# Designing a minibinder against a response regulatory domain

A lone tryptophan sits on a helix of the target, a response regulatory domain-containing protein from Candidatus Firestonebacteria. The starting design, a 65-residue minibinder, lays two helices against it.

Target sequence: MKTILVVDDEENIRQLYSEAFKEEGYNVLLAATGTEGLEMASKNTVDLIILDIRLPDIDGLSVLEKLSRDNKKEVPPVILNSAYSGYENNSNVWLAEKYLIKSGDLEELKNTVKKIVERK

Starting binder: SEIERRIAEAREIKRALAIVYIAFEKAGDDGEAAREVLAALRRVVALIGLLESELEREERRRRRQ

Here is the predicted structure of the unmutated complex.
């Protein structure tokens, strides 16, 4: 069973994604802050991270860089999931597998997760 | 599978190149070496896309058996 870590500061988003991905057969871990996300990624075997850019403590692009610099552990693929366009030109985006804009239709996110997790 | 192994290797190279490119950017260095790293990074991203397409085709062939 594959484990997805969702890092997003909005409770309704965390619950929506948790329900959707549990229904697809994934184990789901939830983090409300960037620091919590880094801790959970360190303590658990995570197969994919869905990472919001705007977080209350540290931005998700900085979380992504910290994850990528940890040479002691295999880095899971990261999907950046933002309410905003305009971050695409930040060089840290190169460290992500995909950059997806939040929408009301979860089908693109689900399909992207499936492609990445099943081909990994 | 061999294609899966090659994808994993290419992703490691992509990560390494991205880290190097970000370091050039933080130093304010946009010289020839920085441009070469960016070009290499773009080529590795393209390679990953090609390998993923090949993997999808191989998986379809296996399902027919």
């Amino acid at each position: 069973m594959k484990t997805i870590l969702v890092v997003d500061d909005e409770e309704n988003i965390r619950q929506l994604y948790s329900e959707a991905f549990k229904e697809e057969g994934y184990n789901v871990l939830l983090a409300a802050t960037g620091t919590e996300g880094l801790e959970m990624a360190s303590k658990n075997t995570v197969d994919l991270i869905i990472l919001d850019i705007r977080l209350p403590d540290i931005d998700g692009l900085s979380v992504l860089e910290k994850l990528s610099r940890d040479n002691k552990k295999e880095v899971p693929p990261v999907i950046l999931n933002s309410a905003y366009s305009g971050y695409e030109n930040n060089s840290n985006v190169w460290l992500a597998e995909k950059y997806l804009i939040k929408s009301g239709d979860l089908e693109e996110l689900k399909n992207t997760v499936k492609k990445i997790v099943e081909r990994k | 599978s061999e294609i899966e192994r090659r994808i994993a290797e290419a992703r490691e190279i992509k990560r390494a190149l991205a880290i190097v490119y970000i370091a050039f950017e933080k130093a304010g260095d946009d010289g020839e070496a920085a441009r070469e790293v960016l070009a290499a990074l773009r080529r590795v991203v393209a390679l990953i896309g090609l390998l993923e397409s090949e993997l999808e085709r191989e998986e379809r062939r296996r399902r027919r058996q």

Every structure here is modelled, and every verdict on binding is a computed prediction, not a measurement.

That tryptophan, target W94, initially touches binder K14 and A18 on helix 1 and L38, L41, R42 and V45 on helix 2. Binder R11 and K26 form salt bridges with target E97 and E65, respectively. All substitutions are in the binder, and each mutant is made from, and compared with, the best design so far.

## V45I

Q: What would you expect V45I to do to the strength of binding, if anything?

A: Probably weaken it, the prediction says. V45 on helix 2 rests against target W94. Isoleucine adds a carbon that might crowd the ring, but the mutant cannot be placed reliably, so the cause is uncertain. V45 stays.

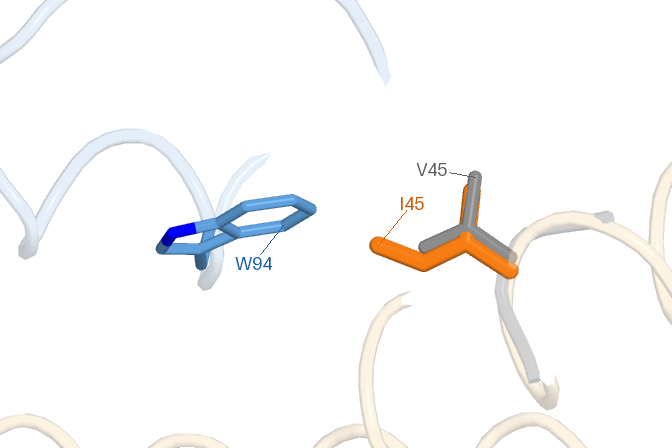
V45I beside target W94, with the mutant laid onto the earlier pose, the old side chain gray, the new one orange and the target blue. In every panel, a dashed line is a polar contact in that particular model; a bond that most other predictions lack is treated as absent in the text.

## E52Q

Q: Is E52Q worth making if my goal is tighter predicted binding?

A: Probably not; modelled binding looks unchanged. E52 on helix 2 lies near the like charge of target E97. Glutamine removes that pairing and touches target R119, to no evident benefit, and is not kept.

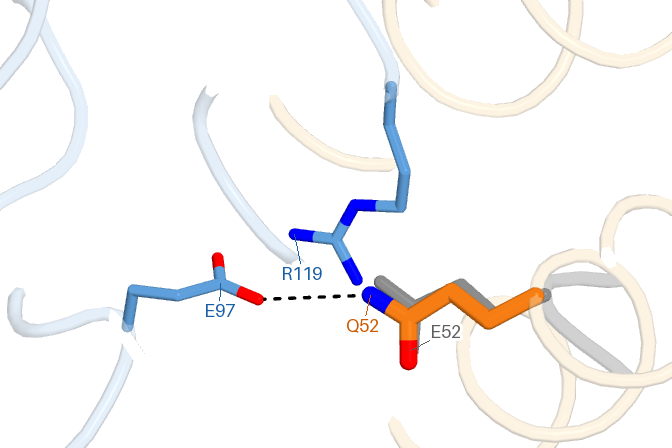
E52Q with target E97 and R119.

## A23D

Q: If the best design so far acquires A23D, which way would predicted binding move?

A: Upward, most likely, and by a lot. A23 on helix 1 has no lasting target contact, whereas aspartate forms a salt bridge with target R69. Binder I19 also settles against R69, so the new charge may hold that arginine in place. A23D is carried forward.

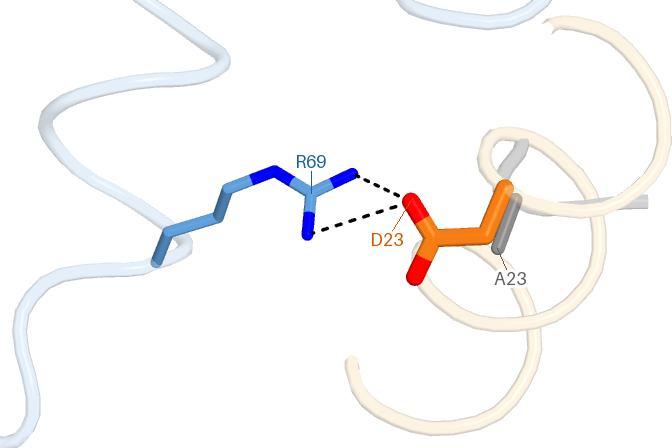
A23D with target R69.

## R11Q

Q: Is the R11Q mutant expected to bind the target worse?

A: No, the prediction is better. R11 on helix 1 bridges to target E97 but lies near positive target R119. Glutamine hydrogen-bonds to E97 instead, and binder E4 and I7 now meet R119. Relief of repulsion plausibly outweighs the contacts lost elsewhere with target W94, S68 and S91. R11Q is carried forward.

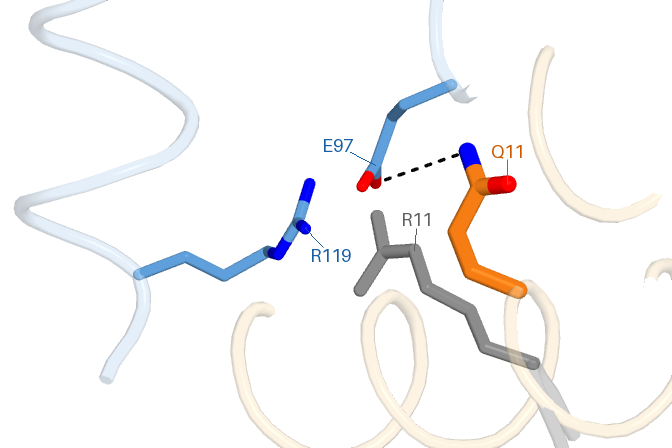
R11Q with target E97 and R119.

## R42K

Q: Is R42K likely to strengthen modelled binding?

A: No, it is probably neutral. In the best design so far, R42 on helix 2 has no stable hold on the target, and lysine, with the same charge, finds none either. R42 stays.

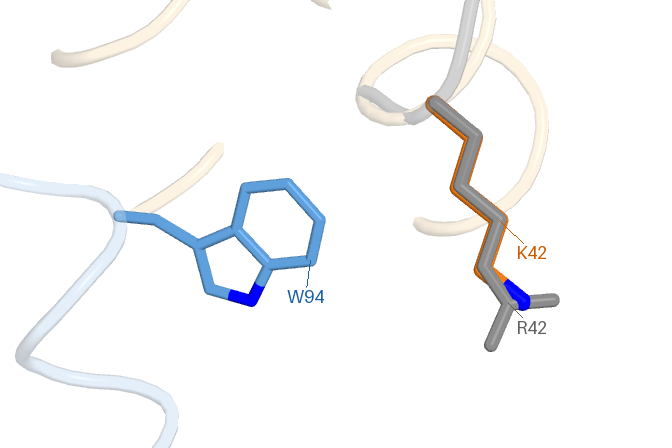
R42K with target W94.

## E4D

Q: Could E4D weaken the predicted interaction with the target?

A: Yes, it likely weakens it greatly. Both acids touch target R119 from early in helix 1, but the shorter aspartate may shift the binder. Binder K14 and E25 lose hydrogen bonds to target A96 and S91, while binder R42 picks up target N89 and W94. E4 stays.

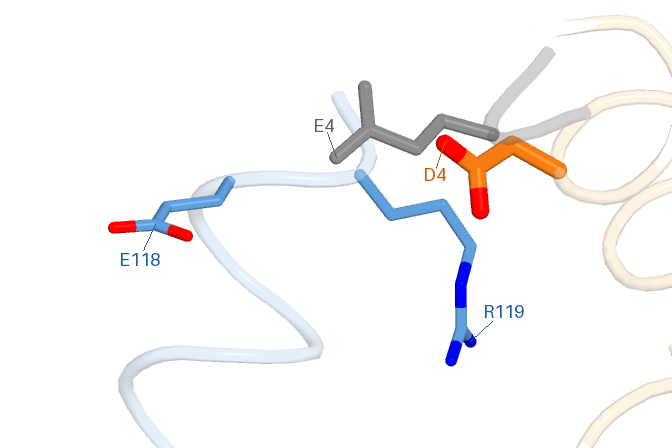
E4D with target E118 and R119.

## E4A, I19L and R42K

Q: What would you expect E4A, I19L and R42K together to do to binding?

A: Probably nothing, by the computation. Binder A4 still touches target R119, suggesting that this contact needs no acid. On helix 1, L19 retains isoleucine's contacts with target R69 and L95 and adds S68, while binder K42 remains unengaged. Binder E56 gains a salt bridge to target K115, but the set is not kept.

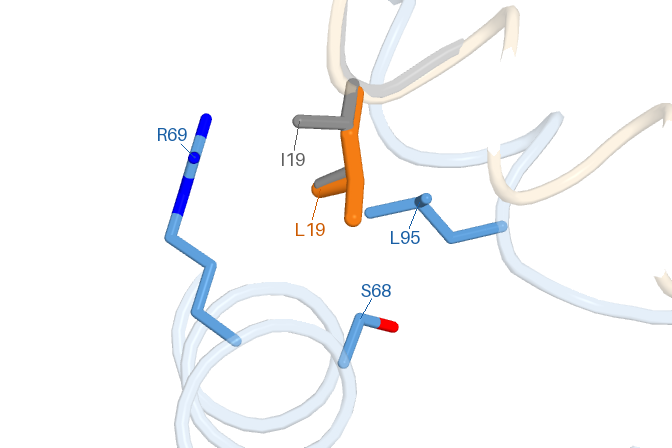
I19L with target S68, R69 and L95.

## E4A, E12A and I19L

Q: Is the mutant with E4A, E12A and I19L worth making for tighter predicted binding?

A: Probably not; computed binding looks the same. Binder A4 and L19 make the contacts just described, and A12 on helix 1 removes a negative charge near target E74. That repulsion may be too weak to matter. None is adopted.

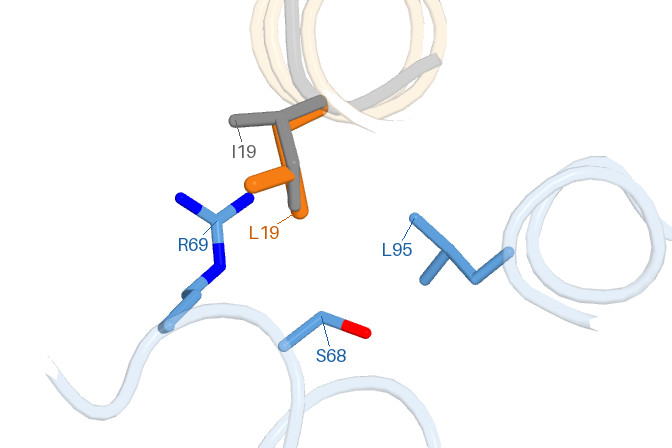
I19L alongside target S68, R69 and L95.

## E12Y

Q: Suppose the best design so far acquires E12Y: where would predicted binding move?

A: Probably nowhere. Tyrosine also removes the like charge near target E74, but its ring finds no regular partner. The bridge from binder E56 to target K115 reappears, again without a net gain. E12 stays.

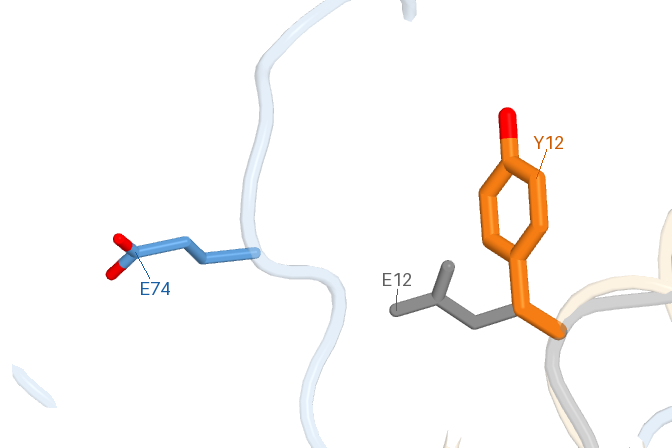
E12Y with target E74.

## E12N, Y21W and L38K

Q: Is the mutant with E12N, Y21W and L38K predicted to bind worse?

A: Yes, worse. Binder N12 has no lasting contact. Positions 21 and 38, one on each binder helix, still touch target W94, and W21 adds a hydrogen bond to target S91. A larger ring or a charged lysine may suit that nonpolar cluster poorly, but the effects cannot be separated. The set is dropped.

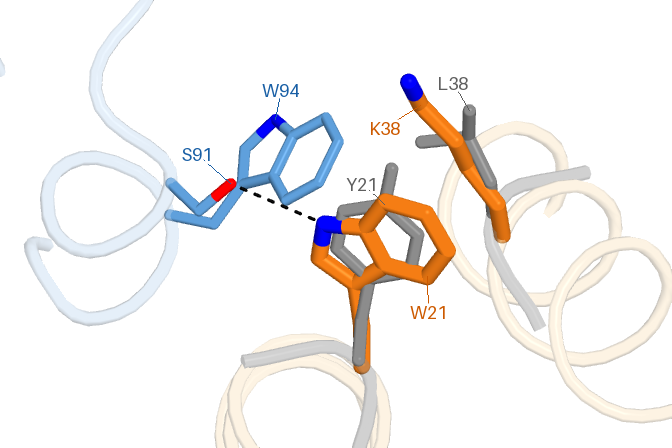
Y21W and L38K with target S91 and W94.

## I19H

Q: Is I19H likely to strengthen computed binding?

A: No, it probably weakens it. Histidine preserves the contacts with target R69 and L95 and even hydrogen-bonds to the backbone of target S68. Its polar ring may be a poorer neighbor for L95 than an aliphatic chain is. I19 stays.

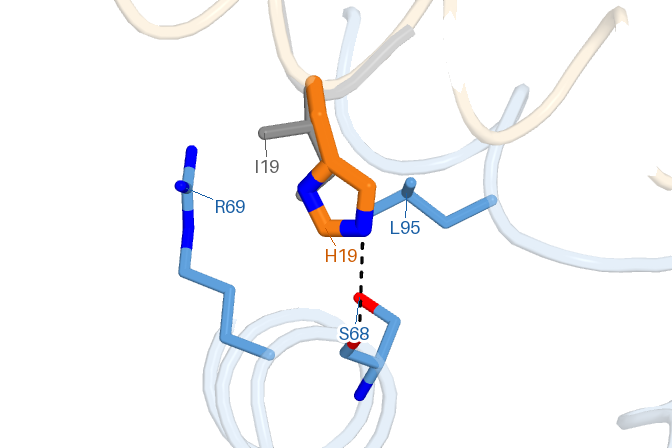
I19H with target S68, R69 and L95.

## E25L

Q: Could E25L weaken the modelled interaction?

A: Yes, it likely does. E25 on helix 1 hydrogen-bonds to target S91. Leucine's side chain cannot form that bond and only grazes the serine, which plausibly explains the loss. E25 stays.

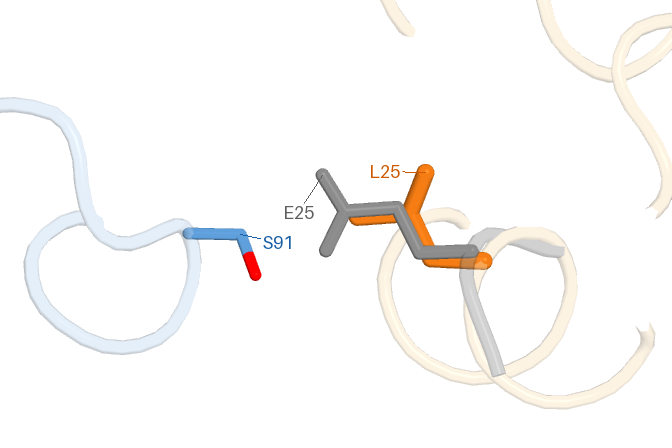
E25L with target S91.

## E52Y

Q: What effect, if any, would you expect E52Y to have on binding?

A: A large weakening is predicted. In the best design so far, E52 forms a salt bridge with target K98, a contact absent from the starting design. Tyrosine would forfeit it and add bulk, though the mutant's placement is too uncertain to confirm this explanation. E52 stays.

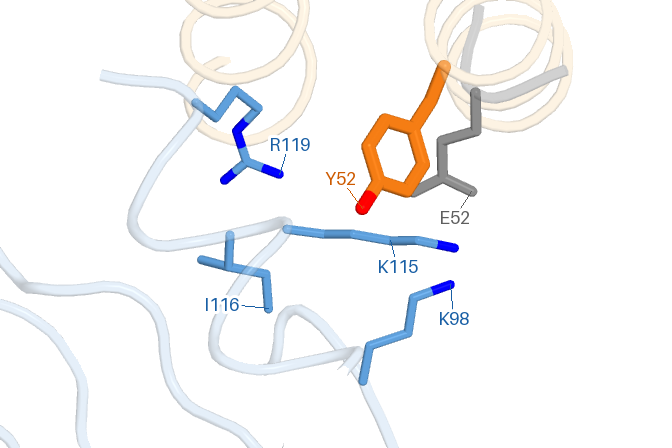
E52Y, laid onto the earlier pose, with target K98, K115, I116 and R119.

## K14R, R15Y and L41N

Q: Are K14R, R15Y and L41N worth combining for tighter predicted binding?

A: No, the mutant is expected to bind far worse. On helix 1, R14 adds a hydrogen bond to the backbone of target W94, and Y15 adds one to target S68. However, binder N41 hardly reaches W94, where leucine sat snugly, and binder A18 and I22 lose target L95 and N92, respectively. Lost packing may outweigh the new bonds, though no single substitution can be blamed. All are dropped.

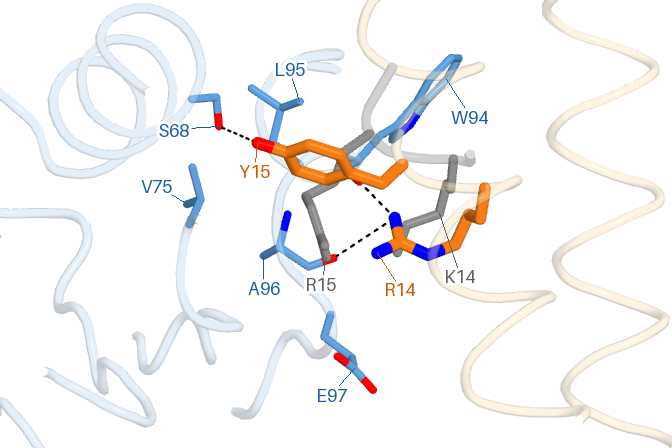
R15Y and K14R with target S68, W94, L95 and A96 among the residues drawn.

## E12D, I19P and Y21R

Q: If the best design so far acquires E12D, I19P and Y21R, which way would modelled binding go?

A: Sharply downward, most likely. Binder P19 retains target L95 but loses R69, and proline tends to disrupt a helix. Binder R21 still touches target W94, but with a charged chain replacing an aromatic ring, while binder D12 is unengaged. Either the proline or the arginine could contribute, and the set is discarded.

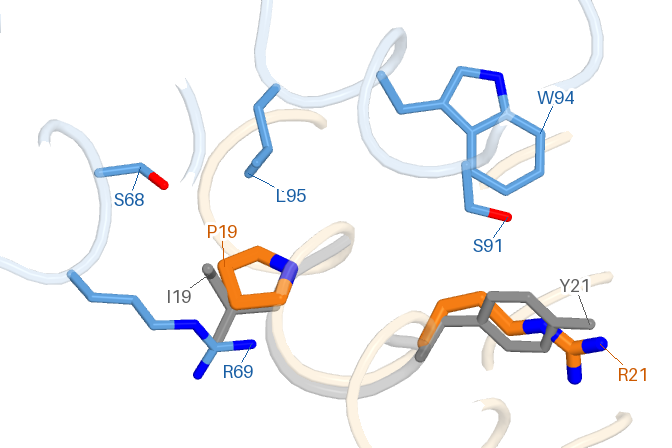
I19P and Y21R with target S68, R69, S91, W94 and L95.

## A8N, I19L and V45I

Q: Is the mutant with A8N, I19L and V45I expected to bind worse?

A: No, it is predicted to bind better. On helix 1, A8 has no lasting contact, whereas asparagine hydrogen-bonds to both the backbone and side chain of target R119. Binder L19 adds target S68, and I45 rests against target W94, which valine now only brushes.

It is tempting to credit N8, since I19L appears in neutral mutants and V45I alone is unfavorable in the starting design. But no mutant isolates it, and the fit around binder position 45 has changed since then. All three are carried forward.

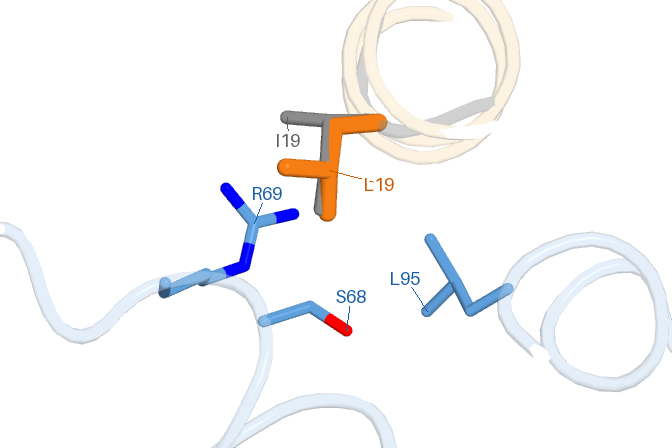
I19L next to target S68, R69 and L95.

## E59L

Q: Is E59L likely to strengthen predicted binding?

A: No, it probably weakens it severely. Neither side chain at this helix 2 position engages the target steadily, so local contacts do not explain the result. Elsewhere, binder L38 and L41 leave target W94 and binder K14 loses its bond to target A96, suggesting a shifted pose. E59 stays.

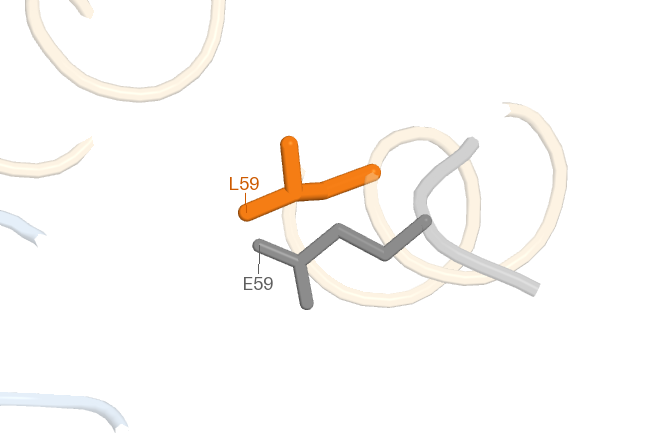
E59L, with the old binder laid onto the new pose and no target residue close enough to draw.

## E25Q, L41A and E52W

Q: Could E25Q, L41A and E52W together weaken the computed interaction?

A: Yes, and likely by a wide margin. Binder Q25 keeps the bond to target S91, and A41 still touches target W94, albeit with a smaller side chain. Binder W52 trades the salt bridge with target K98 for packing against K115 and I116. Binder N8 also loses its backbone bond to target R119, and binder Y21 leaves W94. The lost bridge and thinner packing are both plausible causes. None is kept.

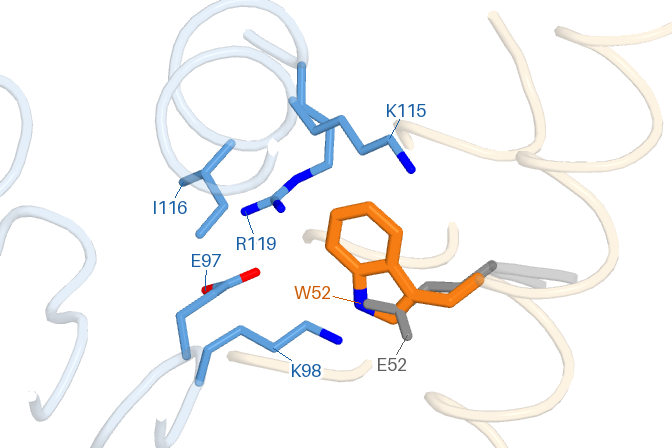
E52W with target E97, K98, K115, I116 and R119.

## I7D, K14N and E52Q

Q: What would you expect I7D, K14N and E52Q to do to binding strength?

A: Weaken it greatly, according to the prediction. Beforehand, binder I7 leans on target R119, K14 hydrogen-bonds to the backbone of target A96, and E52 bridges to target K98. The substitutions may disturb all of these at once, but no trustworthy pose emerges to show it. The set is dropped.

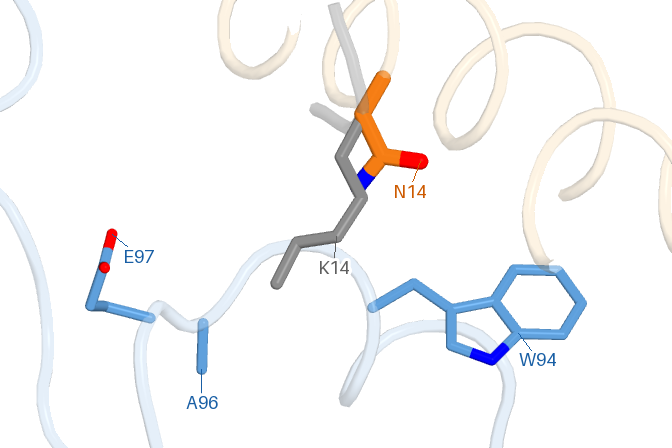
K14N with target W94, A96 and E97.

## What the target wants from a binder

The best design overall carries A8N, R11Q, I19L, A23D and V45I. It is predicted to bind far better than the starting design, and its interface is modelled with confidence.

Final binder: SEIERRINEAQEIKRALALVYIDFEKAGDDGEAAREVLAALRRVIALIGLLESELEREERRRRRQ

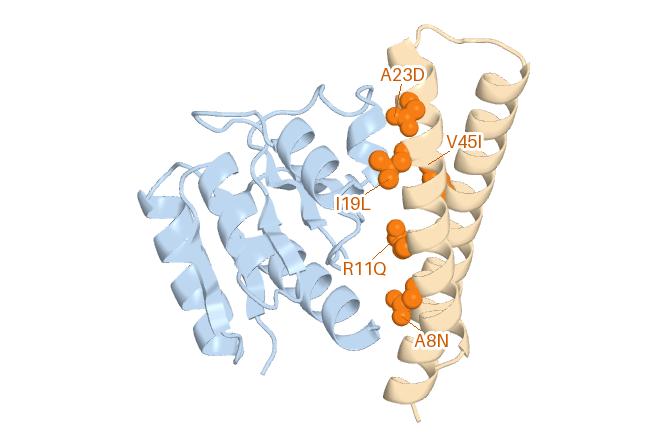
The whole final complex, with the target pale blue, the binder pale orange and the side chains that differ from the start as orange spheres.

The predictions favor a nonpolar core around target W94 and L95, supplied by binder A18, L19, Y21, I22, L38, L41 and I45. At binder position 19, they prefer leucine or isoleucine to histidine.

Around that core, they favor complementary polar groups. Binder D23 facing target R69 gives the clearest single gain, while binder K26 and E52 pair with target E65 and K98, and binder K14 and E25 hydrogen-bond to target A96 and S91. Near target R119, the favored design has neutral amides at binder positions 8 and 11, with E4 and I7 packing alongside.

The predictions argue against aspartate at binder position 4, leucine at 25 or 59, and aromatic rings at 52. Less certainly, because they appear only in combinations, proline at 19 and charged or polar replacements at 21, 38 and 41 are also disfavored. An added hydrogen bond is no guarantee of a predicted gain, so judge each substitution by what happens across the whole interface.